# An antibody Fv against a Pseudomonas chemotaxis protein

Our starting design was an antibody Fv that lay across the helices of a Pseudomonas methyl-accepting chemotaxis protein, touching it with both chains. The structures and binding effects here are all model predictions, and experiments might show otherwise.

The target: MHIEQLKDIQAYVQRTADDLERVSRNMSGHLAYLQNNSRSNEAQAVSEQIQGLKASVMDLRGVFS

The starting design: VH: QVQLQQPGTELVNPGASLKMSCKTSGYTFTGGNMHWVKQTPGQGLEWIGAISTGNGRASYSQKFKGKATLTTDTSSSTAYMQLSSLTSEDSAVYYCARFLEKGNDYWGQGTSVTVSS VL: QIVLTQSPSSLAVSVGEKVTLSCKSSQSLDDDDDWGSFIAWYQQKSGRSPKLLLHWDGPRHSGVPDRFTGSGSGTDFTLTISSVKAEDLAVYYCQQFWGILPTFGGGTKLEIK

Co-folded model of the target and the binder:
């Protein structure tokens, strides 16, 4: 694999990680808003999925470290 | 009422491992997130990592990879943290703290770990 | 890593005084959709664990007195105690959860004269 192709893959993985992080933040904002305006016992399950996204971002950012 | 119970004090030898517990009650343990936080005098509060209590997936800050291992036991509604290869730099108070997407709303009372020479 | 800088590091005030505590972030903590800012405030009394006071830079956690208010946006946030009581003796921490690695400020120690 050429060094130039390696840099392109690294940039793509980094952009993907950034996009997933942004998605996790958008989900967090919506969940927090709904919790403040309603009561939901299922909020923990959604919060667990958001944490899963954050963990995936950490993994993606660690691939080329 | 939500409670997170931690042992109060642990005295350990350098080089040993320590597994500490965080027993929960007053809410549904599975399907949530548990954070672990280190507090030292002068260094303040440091996030160690988080574990999903529904599927056991853990993530760690870079500083604590290889030092801390997070696990859960759903049958006892308990989260665990193991610290390996203890040194005096590991002497601290360690908290478990539930996380909702609004911050850490409930904290254990903390386990004070002293690594003696 | 997102750095939070709290100021002052300590202060002493009399009961009844208004107190303003600062938390400055190395980058914006605002939500893209204007749901608020990814910041929380904690009170920690000596020998005790932290207690959540405010979240999303505004709403109070259950049971927190209304004398505690939060404000700010972007990189600059404040915790205000409108009329300090003796029981407010504590260290106050801010926390960001905008990034996937949550970080805390260094704390502000509030003493009562």
């Amino acid at each position: 694999m050429h060094i130039e192709q390696l840099k392109d893959i690294q940039a793509y993985v980094q952009r993907t990680a950034d996009d997933l992080e942004r998605v996790s933040r958008n989900m967090s904002g919506h969940l927090a808003y709904l919790q403040n305006n309603s009561r939901s016992n299922e909020a923990q399950a959604v919060s667990e999925q958001i944490q899963g996204l954050k963990a995936s971002v950490m993994d993606l950012r660690g691939v080329f470290s | 009422q939500v409670q997170l119970q931690q042992p109060g004090t642990e005295l350990v030898n350098p080089g040993a491992s320590l597994k500490m517990s965080c027993k929960t009650s007053g809410y549904t343990f599975t399907g949530g997130n548990m954070h672990w936080v280190k507090q030292t005098p002068g260094q303040g509060l440091e996030w160690i990592g988080a574990i999903s209590t529904g599927n056991g997936r853990a993530s760690y800050s870079q500083k604590f990879k290889g030092k801390a291992t997070l696990t859960t036991d759903t049958s006892s509604s308990t989260a665990y943290m193991q610290l390996s290869s203890l040194t005096s730099e590991d002497s601290a108070v360690y908290y478990c703290a539930r996380f909702l997407e609004k911050g850490n709303d409930y904290w254990g009372q903390g386990t004070s770990v002293t690594v003696s020479s | 890593q997102i750095v939070l800088t709290q100021s002052p590091s300590s202060l002493a005030v009399s009961v009844g005084e208004k107190v303003t505590l600062s938390c400055k972030s190395s980058q914006s903590l605002d939500d893209d959709d204007d749901w608020g800012s990814f910041i929380a405030w904690y009170q920690q009394k000596s020998g005790r664990s932290p207690k959540l006071l405010l979240h999303w830079d505004g709403p109070r956690h259950s049971g927190v007195p209304d004398r505690f208010t939060g404000s700010g946006s972007g990189t600059d946030f404040t915790l205000t105690i409108s009329s300090v009581k003796a029981e407010d003796l504590a260290v106050y921490y801010c926390q960001q959860f905008w990034g996937i690695l949550p970080t805390f400020g260094g704390g502000t120690k509030l003493e009562i004269k």

With each chain numbered sequentially, the heavy-chain loops mainly covered target Gln44 to Asp59, and heavy-chain Glu101 formed a salt bridge with target Lys54. Light-chain aromatic rings rested against target Arg25 to Tyr33. Each step modified the best design so far, the parent sequence.

## The CDR-H2 edge and the light-chain rings

Step 1 changed heavy-chain glycine 32 to tyrosine and arginine 57 to glycine, with light-chain tryptophan 35 to serine and tryptophan 98 to arginine. The predicted effect was strongly negative. No reliable pose emerged. Heavy-chain Arg57 had paired with target Asp59, and both tryptophans had lain against the target, so perhaps too many supports went at once.

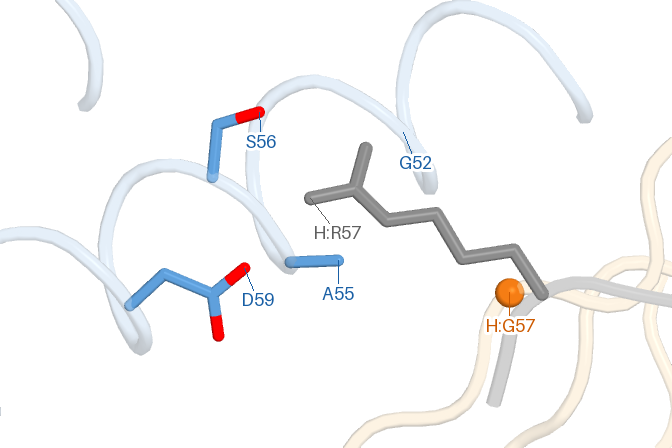
Heavy-chain arginine 57 to glycine, overlaid on the parent pose near target Ser56 and Asp59, with the old side chain gray, the new orange and target residues blue. Here and below, any dashes link polar atoms that lie close in one sampled model; the text follows the consensus of the predictions, so the two can differ.

Step 2 took heavy-chain glycine 32 to aspartate and arginine 57 to lysine, plus light-chain tryptophan 35 to phenylalanine and phenylalanine 38 to serine. Again the prediction was strongly negative. The Fv could not be placed confidently. One possible cost was the light-chain Phe38 ring, which had covered target Arg25 and Ser28.

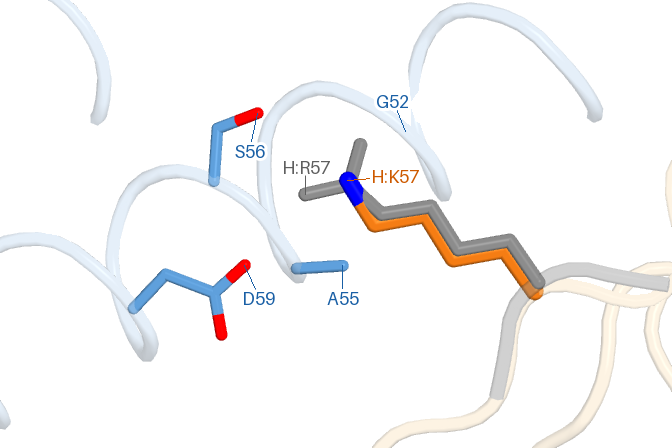
Heavy-chain arginine 57 to lysine, near target Ser56 and Asp59.

In step 3, heavy-chain arginine 57 to asparagine and lysine 102 to tyrosine had a negative predicted effect. The tyrosine preserved packing against target Gln35, but the shorter, neutral asparagine held no lasting contact. Losing the salt bridge to target Asp59 may have mattered.

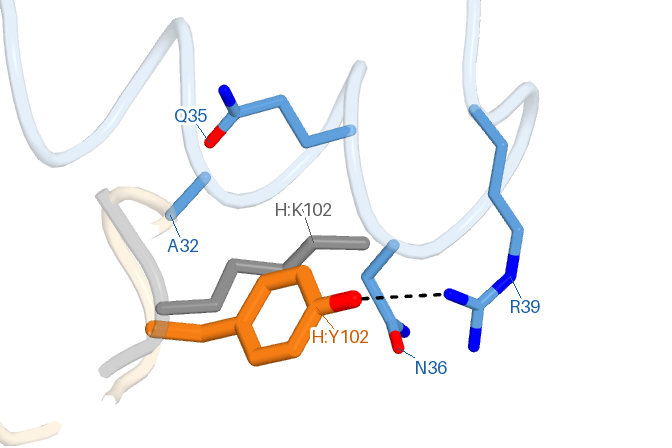
Heavy-chain lysine 102 to tyrosine, near target Gln35 and Arg39.

Step 4 paired heavy-chain lysine 102 to tyrosine with light-chain tryptophan 98 to arginine, for a large negative predicted effect. There was no dependable pose. The tryptophan had rested on target Arg25, where a second positive charge would plausibly be repelled.

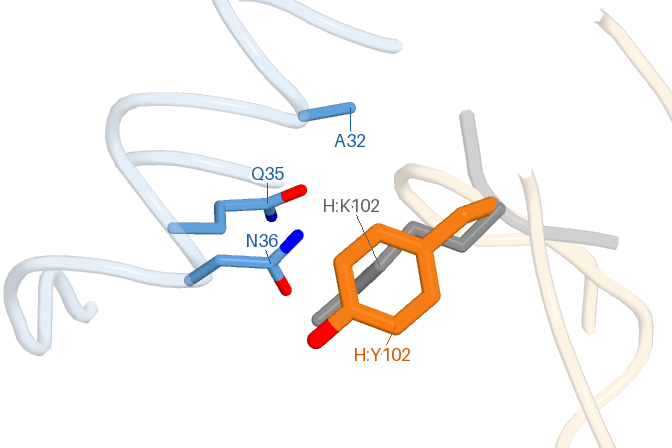
Heavy-chain lysine 102 to tyrosine, overlaid on the parent pose near target Ala32 and Gln35.

## The CDR3 loops and CDR-L1

Step 5 combined heavy-chain arginine 57 to asparagine with light-chain phenylalanine 97 to isoleucine and proline 102 to tyrosine. The predicted effect was positive, and this became the parent sequence. In a shifted pose, the light-chain Ile97 backbone and Tyr102 both hydrogen-bonded to target Lys54, from positions that had been idle. Heavy-chain Asn57 now bonded to target Asp59, while CDR-H1 gave up several bonds. Offering acceptors to the lysine's charged tip may have outweighed those losses.

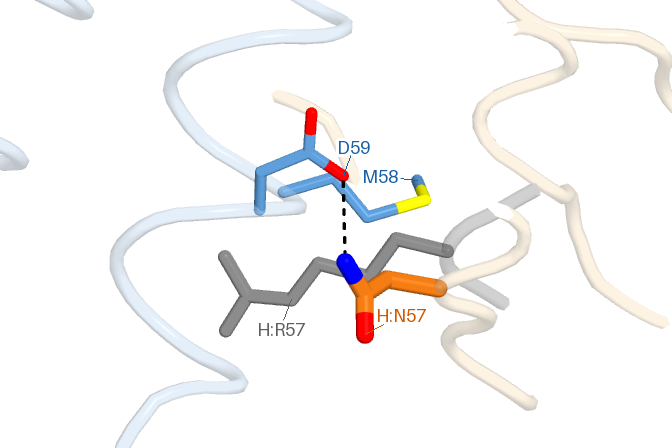
Heavy-chain arginine 57 to asparagine near target Met58 and Asp59, with the old binder overlaid on the new pose.

Step 6 changed heavy-chain phenylalanine 99 to aspartate and light-chain aspartate 31 to leucine. The computed effect was strongly negative. The phenylalanine's backbone had bonded to target Gln51, and light-chain Asp31 had grazed target Arg25 and Asn26. Without a trustworthy new pose, the cause stayed unclear.

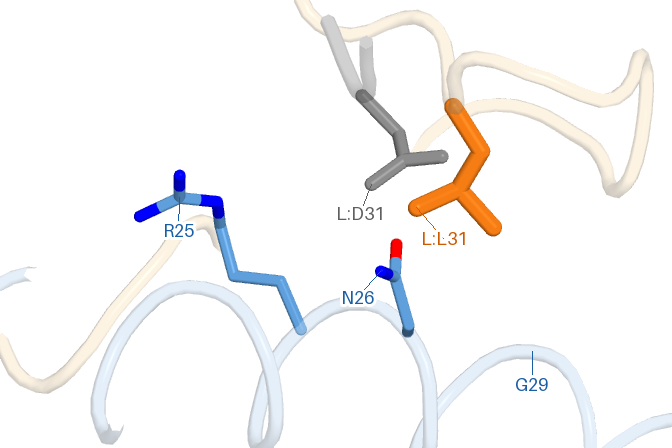
Light-chain aspartate 31 to leucine, near target Arg25 and Asn26.

Step 7 brought heavy-chain lysine 102 to tyrosine together with light-chain aspartate 31 to leucine, tryptophan 35 to serine and glycine 36 to isoleucine. The prediction was positive, and all four were carried forward. Light-chain Leu31 settled against target Arg25 and Asn26, and Ile36 against target Ser28, while Ser35 only brushed target Gly29. Heavy-chain Tyr102 leaned on target Gln35, a narrower footprint than the lysine's. The new aliphatic packing probably helped, although the same leucine had been part of step 6.

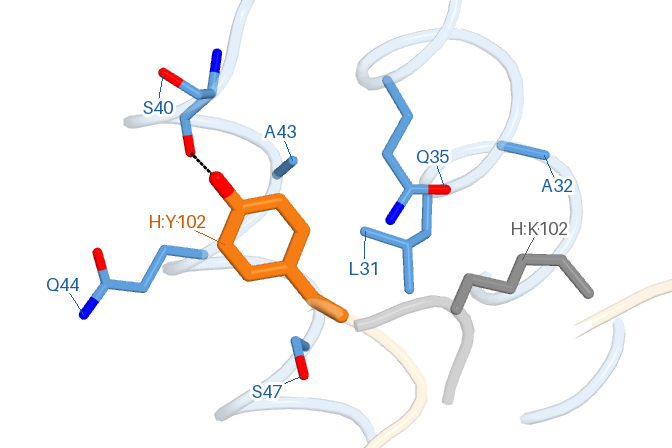
Heavy-chain lysine 102 to tyrosine, near target Leu31, Ala32 and Gln35.

Step 8, heavy-chain asparagine 55 to serine and phenylalanine 99 to aspartate, had a positive predicted effect, and both substitutions entered the parent sequence. The new residues hardly reached the target. However, the backbone bond to target Gln51 passed from heavy-chain position 99 to Asn33, and the heavy-chain Leu100 backbone gained one to target Ser47. The benefit may have come from the loops resettling. Recall that this aspartate also appeared in step 6, so context apparently mattered.

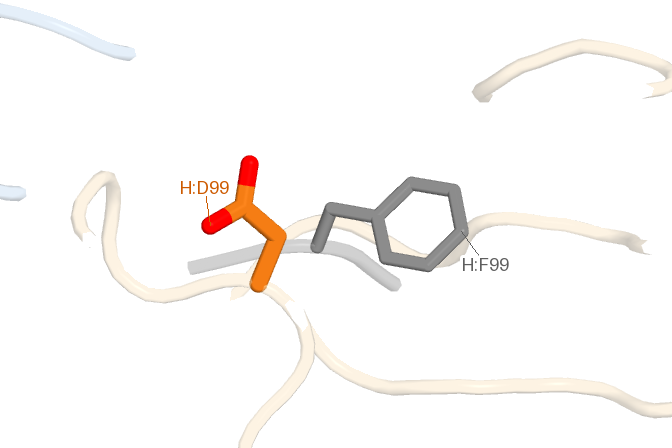
Heavy-chain phenylalanine 99 to aspartate, with no target residue near enough to show.

## Around target Gln51 and Lys54

Step 9 changed heavy-chain asparagine 33 to histidine, with light-chain phenylalanine 38 to asparagine and tyrosine 102 to glutamate. A strongly negative effect was predicted. The histidine still bonded to target Gln51, but the light-chain substitutions gave up packing on target Arg25 and Ser28 and a bond to target Lys54. The pose moved, and heavy-chain Gly31 lost its backbone bonds.

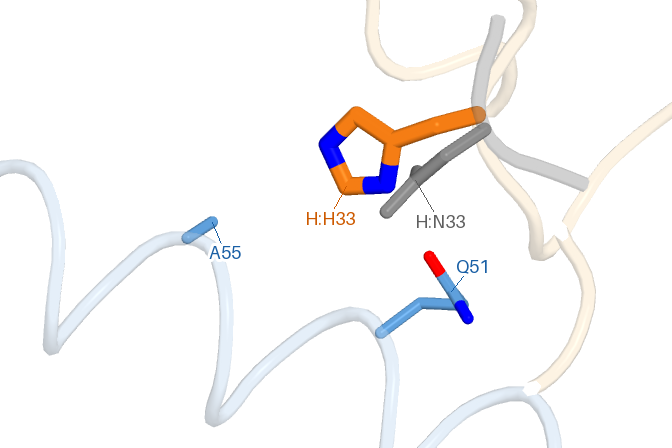
Heavy-chain asparagine 33 to histidine, near target Gln51 and Ala55.

For step 10, heavy-chain glycine 31 to tyrosine and leucine 100 to histidine, the predicted effect was negative. The tyrosine reached target Glu48 and Gln51, and the histidine's backbone bonded to target Lys54. But the earlier backbone bonds to target Gln44, Ser47 and Gln51 disappeared, which suggests the new contacts were a poor exchange.

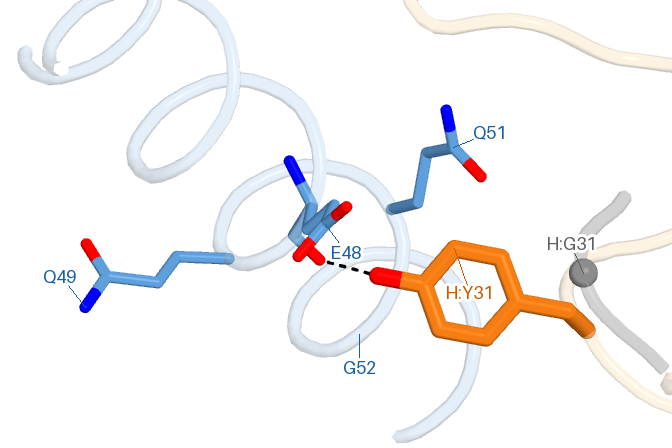
Heavy-chain glycine 31 to tyrosine near target Glu48 and Gln51, with the old binder overlaid on the new pose.

Step 11 took heavy-chain glycine 32 to threonine and serine 52 to arginine, plus light-chain glycine 99 to leucine and tyrosine 102 to arginine. The prediction was sharply negative. Both light-chain positions lost their bonds to target Lys54, and the Fv sat differently, with the leucine against target Ala45, Val46 and Gln49. Added bulk and positive charge probably suited the lysine's surroundings poorly.

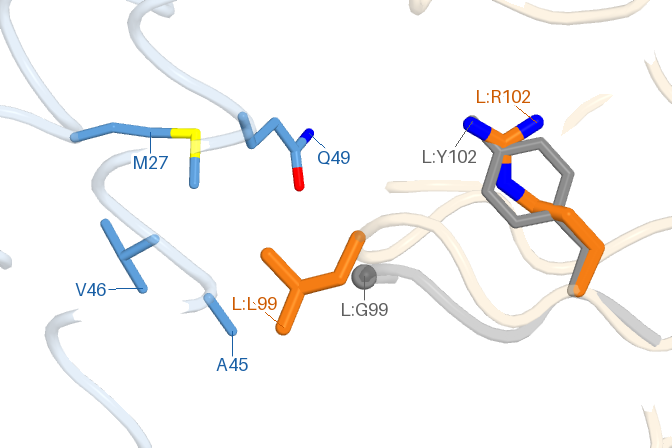
Light-chain glycine 99 to leucine and tyrosine 102 to arginine near target Val46 and Gln49, with the old binder overlaid on the new pose.

Step 12 combined heavy-chain serine 52 to aspartate with light-chain tryptophan 98 to arginine and glycine 99 to threonine. Its predicted effect was strongly negative too. The two light-chain positions left target Arg25 and Lys54 for target Asn36 in another pose, suggesting that CDR-L3 had helped set the Fv's orientation.

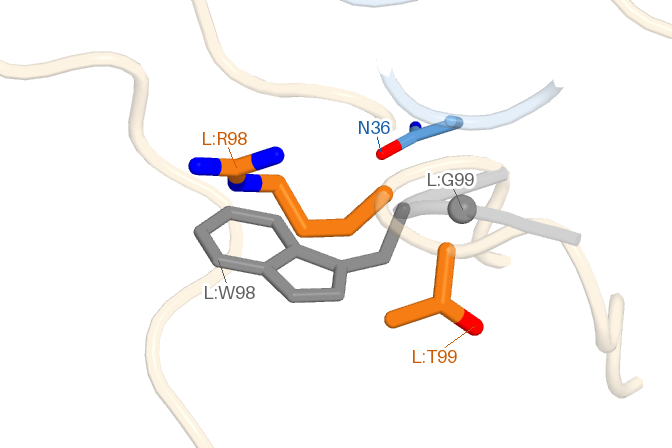
Light-chain tryptophan 98 to arginine and glycine 99 to threonine near target Asn36, with the old binder overlaid on the new pose.

## The patches at target Met58, Arg25 and Gln35

In step 13, heavy-chain asparagine 57 to arginine and light-chain aspartate 32 to glutamate were predicted to be about neutral, so the parent sequence stayed. The longer side chains formed salt bridges with target Asp59 and Arg22, respectively. Such pairs may do little more than repay the cost of shedding water.

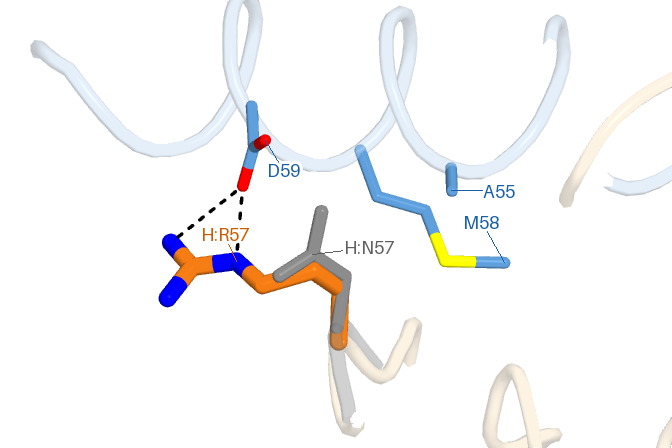
Heavy-chain asparagine 57 to arginine, near target Met58 and Asp59.

Step 14 changed heavy-chain serine 55 to histidine and serine 59 to valine, with light-chain isoleucine 100 to valine and tyrosine 102 to glutamate. The prediction hardly moved, and none was kept. Both valines maintained packing on target Met58, and the histidine met target Ala55. The glutamate lost the tyrosine's bond to target Lys54, so that bond was either dispensable or offset here.

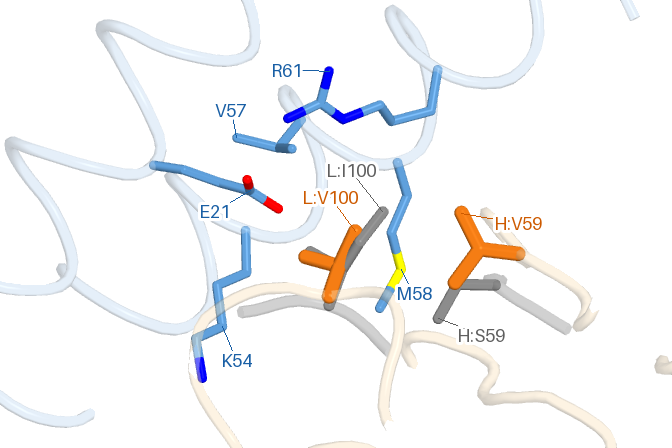
Light-chain isoleucine 100 to valine and heavy-chain serine 59 to valine, near target Lys54, Val57 and Met58.

Step 15 took heavy-chain leucine 100 to isoleucine and tyrosine 102 to proline, plus light-chain aspartate 32 to serine and phenylalanine 38 to leucine. The modelled effect was strongly negative. Heavy-chain backbone bonds to target Gln44, Ser47 and Gln51 vanished, and light-chain Leu38 held target Arg25 but not Ser28. Proline and a beta-branched residue may have distorted CDR-H3.

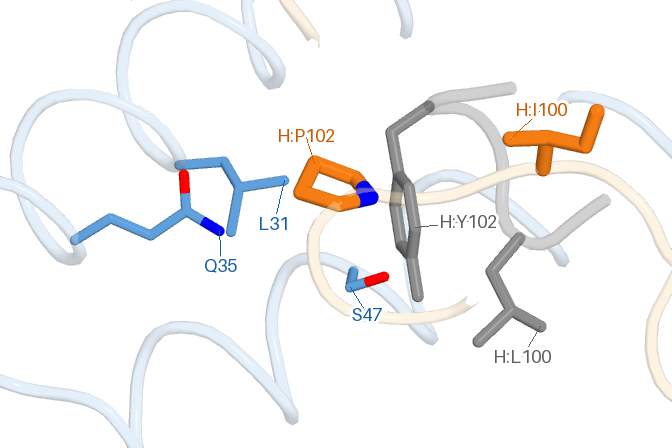
Heavy-chain leucine 100 to isoleucine and tyrosine 102 to proline near target Leu31, Gln35 and Ser47, with the old binder overlaid on the new pose.

Step 16, light-chain serine 35 to asparagine, phenylalanine 38 to valine and tryptophan 98 to glycine, gave a large negative predicted effect. Where two rings had pressed on target Arg25, only glancing contacts remained. Flat aromatic faces suit arginine, and the smaller residues probably could not replace them.

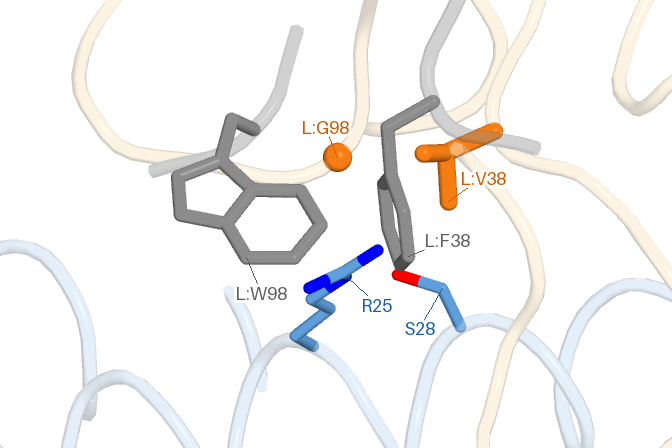
Light-chain phenylalanine 38 to valine and tryptophan 98 to glycine, near target Arg25 and Ser28.

Step 17 paired heavy-chain tyrosine 102 to arginine with light-chain histidine 55 to tyrosine, in the framework. The predicted effect was negligible, and the parent sequence stood. Both new side chains hydrogen-bonded to target Gln35, but light-chain Trp56 lost its packing there, perhaps an even trade.

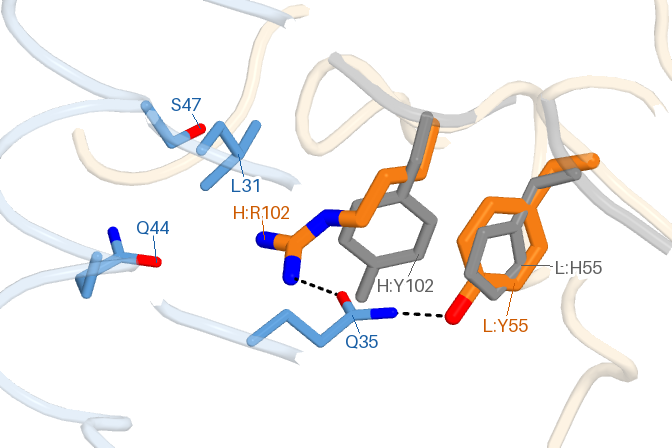
Heavy-chain tyrosine 102 to arginine and light-chain histidine 55 to tyrosine, near target Leu31 and Gln35.

In step 18, heavy-chain glycine 31 to serine and asparagine 57 to arginine left the prediction essentially unchanged, and neither was retained. Serine preserved the backbone bonds to target Gln44 and Gln51. Arginine exchanged a bond to the target Ala55 backbone for a salt bridge with target Asp59, again without evident gain.

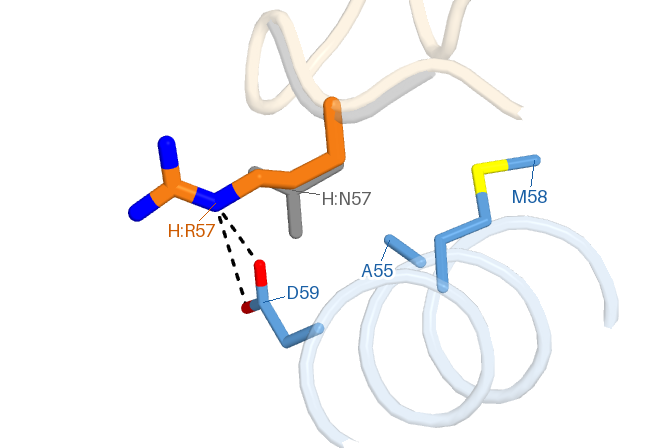
Heavy-chain asparagine 57 to arginine, near target Ala55, Met58 and Asp59.

## The whole interface

The best design came from step 8 and carried the substitutions of steps 5, 7 and 8. Their combined predicted effect was strongly positive, and the interface was modelled with confidence.

Its sequence: VH: QVQLQQPGTELVNPGASLKMSCKTSGYTFTGGNMHWVKQTPGQGLEWIGAISTGSGNASYSQKFKGKATLTTDTSSSTAYMQLSSLTSEDSAVYYCARDLEYGNDYWGQGTSVTVSS VL: QIVLTQSPSSLAVSVGEKVTLSCKSSQSLDLDDDSISFIAWYQQKSGRSPKLLLHWDGPRHSGVPDRFTGSGSGTDFTLTISSVKAEDLAVYYCQQIWGILYTFGGGTKLEIK

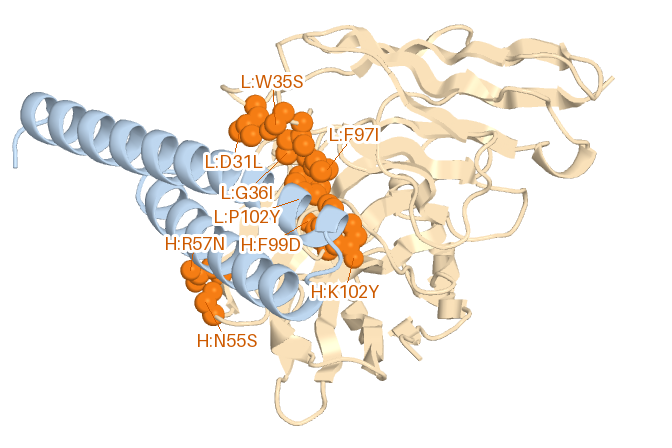
The final complex, with the target pale blue, the binder pale orange and side chains differing from the start as orange spheres.

So what did this target want? Substitutions always came in groups, so individual roles remain inferences. The predictions favored aromatic light-chain Phe38 and Trp98 against target Arg25, with aliphatic light-chain Leu31 and Ile36 alongside. They favored surrounding target Lys54 with acidic heavy-chain Glu101, the light-chain Gly99 backbone and, less strictly, light-chain Tyr102. Isoleucine or valine at light-chain 100 suited target Val57 and Met58.

On the heavy-chain side, they favored a small residue at 31, with Asn33 and Leu100, keeping backbone bonds to target Gln44, Ser47 and Gln51. Heavy-chain 57 accepted asparagine or arginine, and 102 tyrosine or arginine. Extra salt bridges brought no clear predicted gain. The changes to avoid were those that removed the rings at target Arg25, crowded light-chain Gly99, or pulled the heavy-chain backbone away from its partners.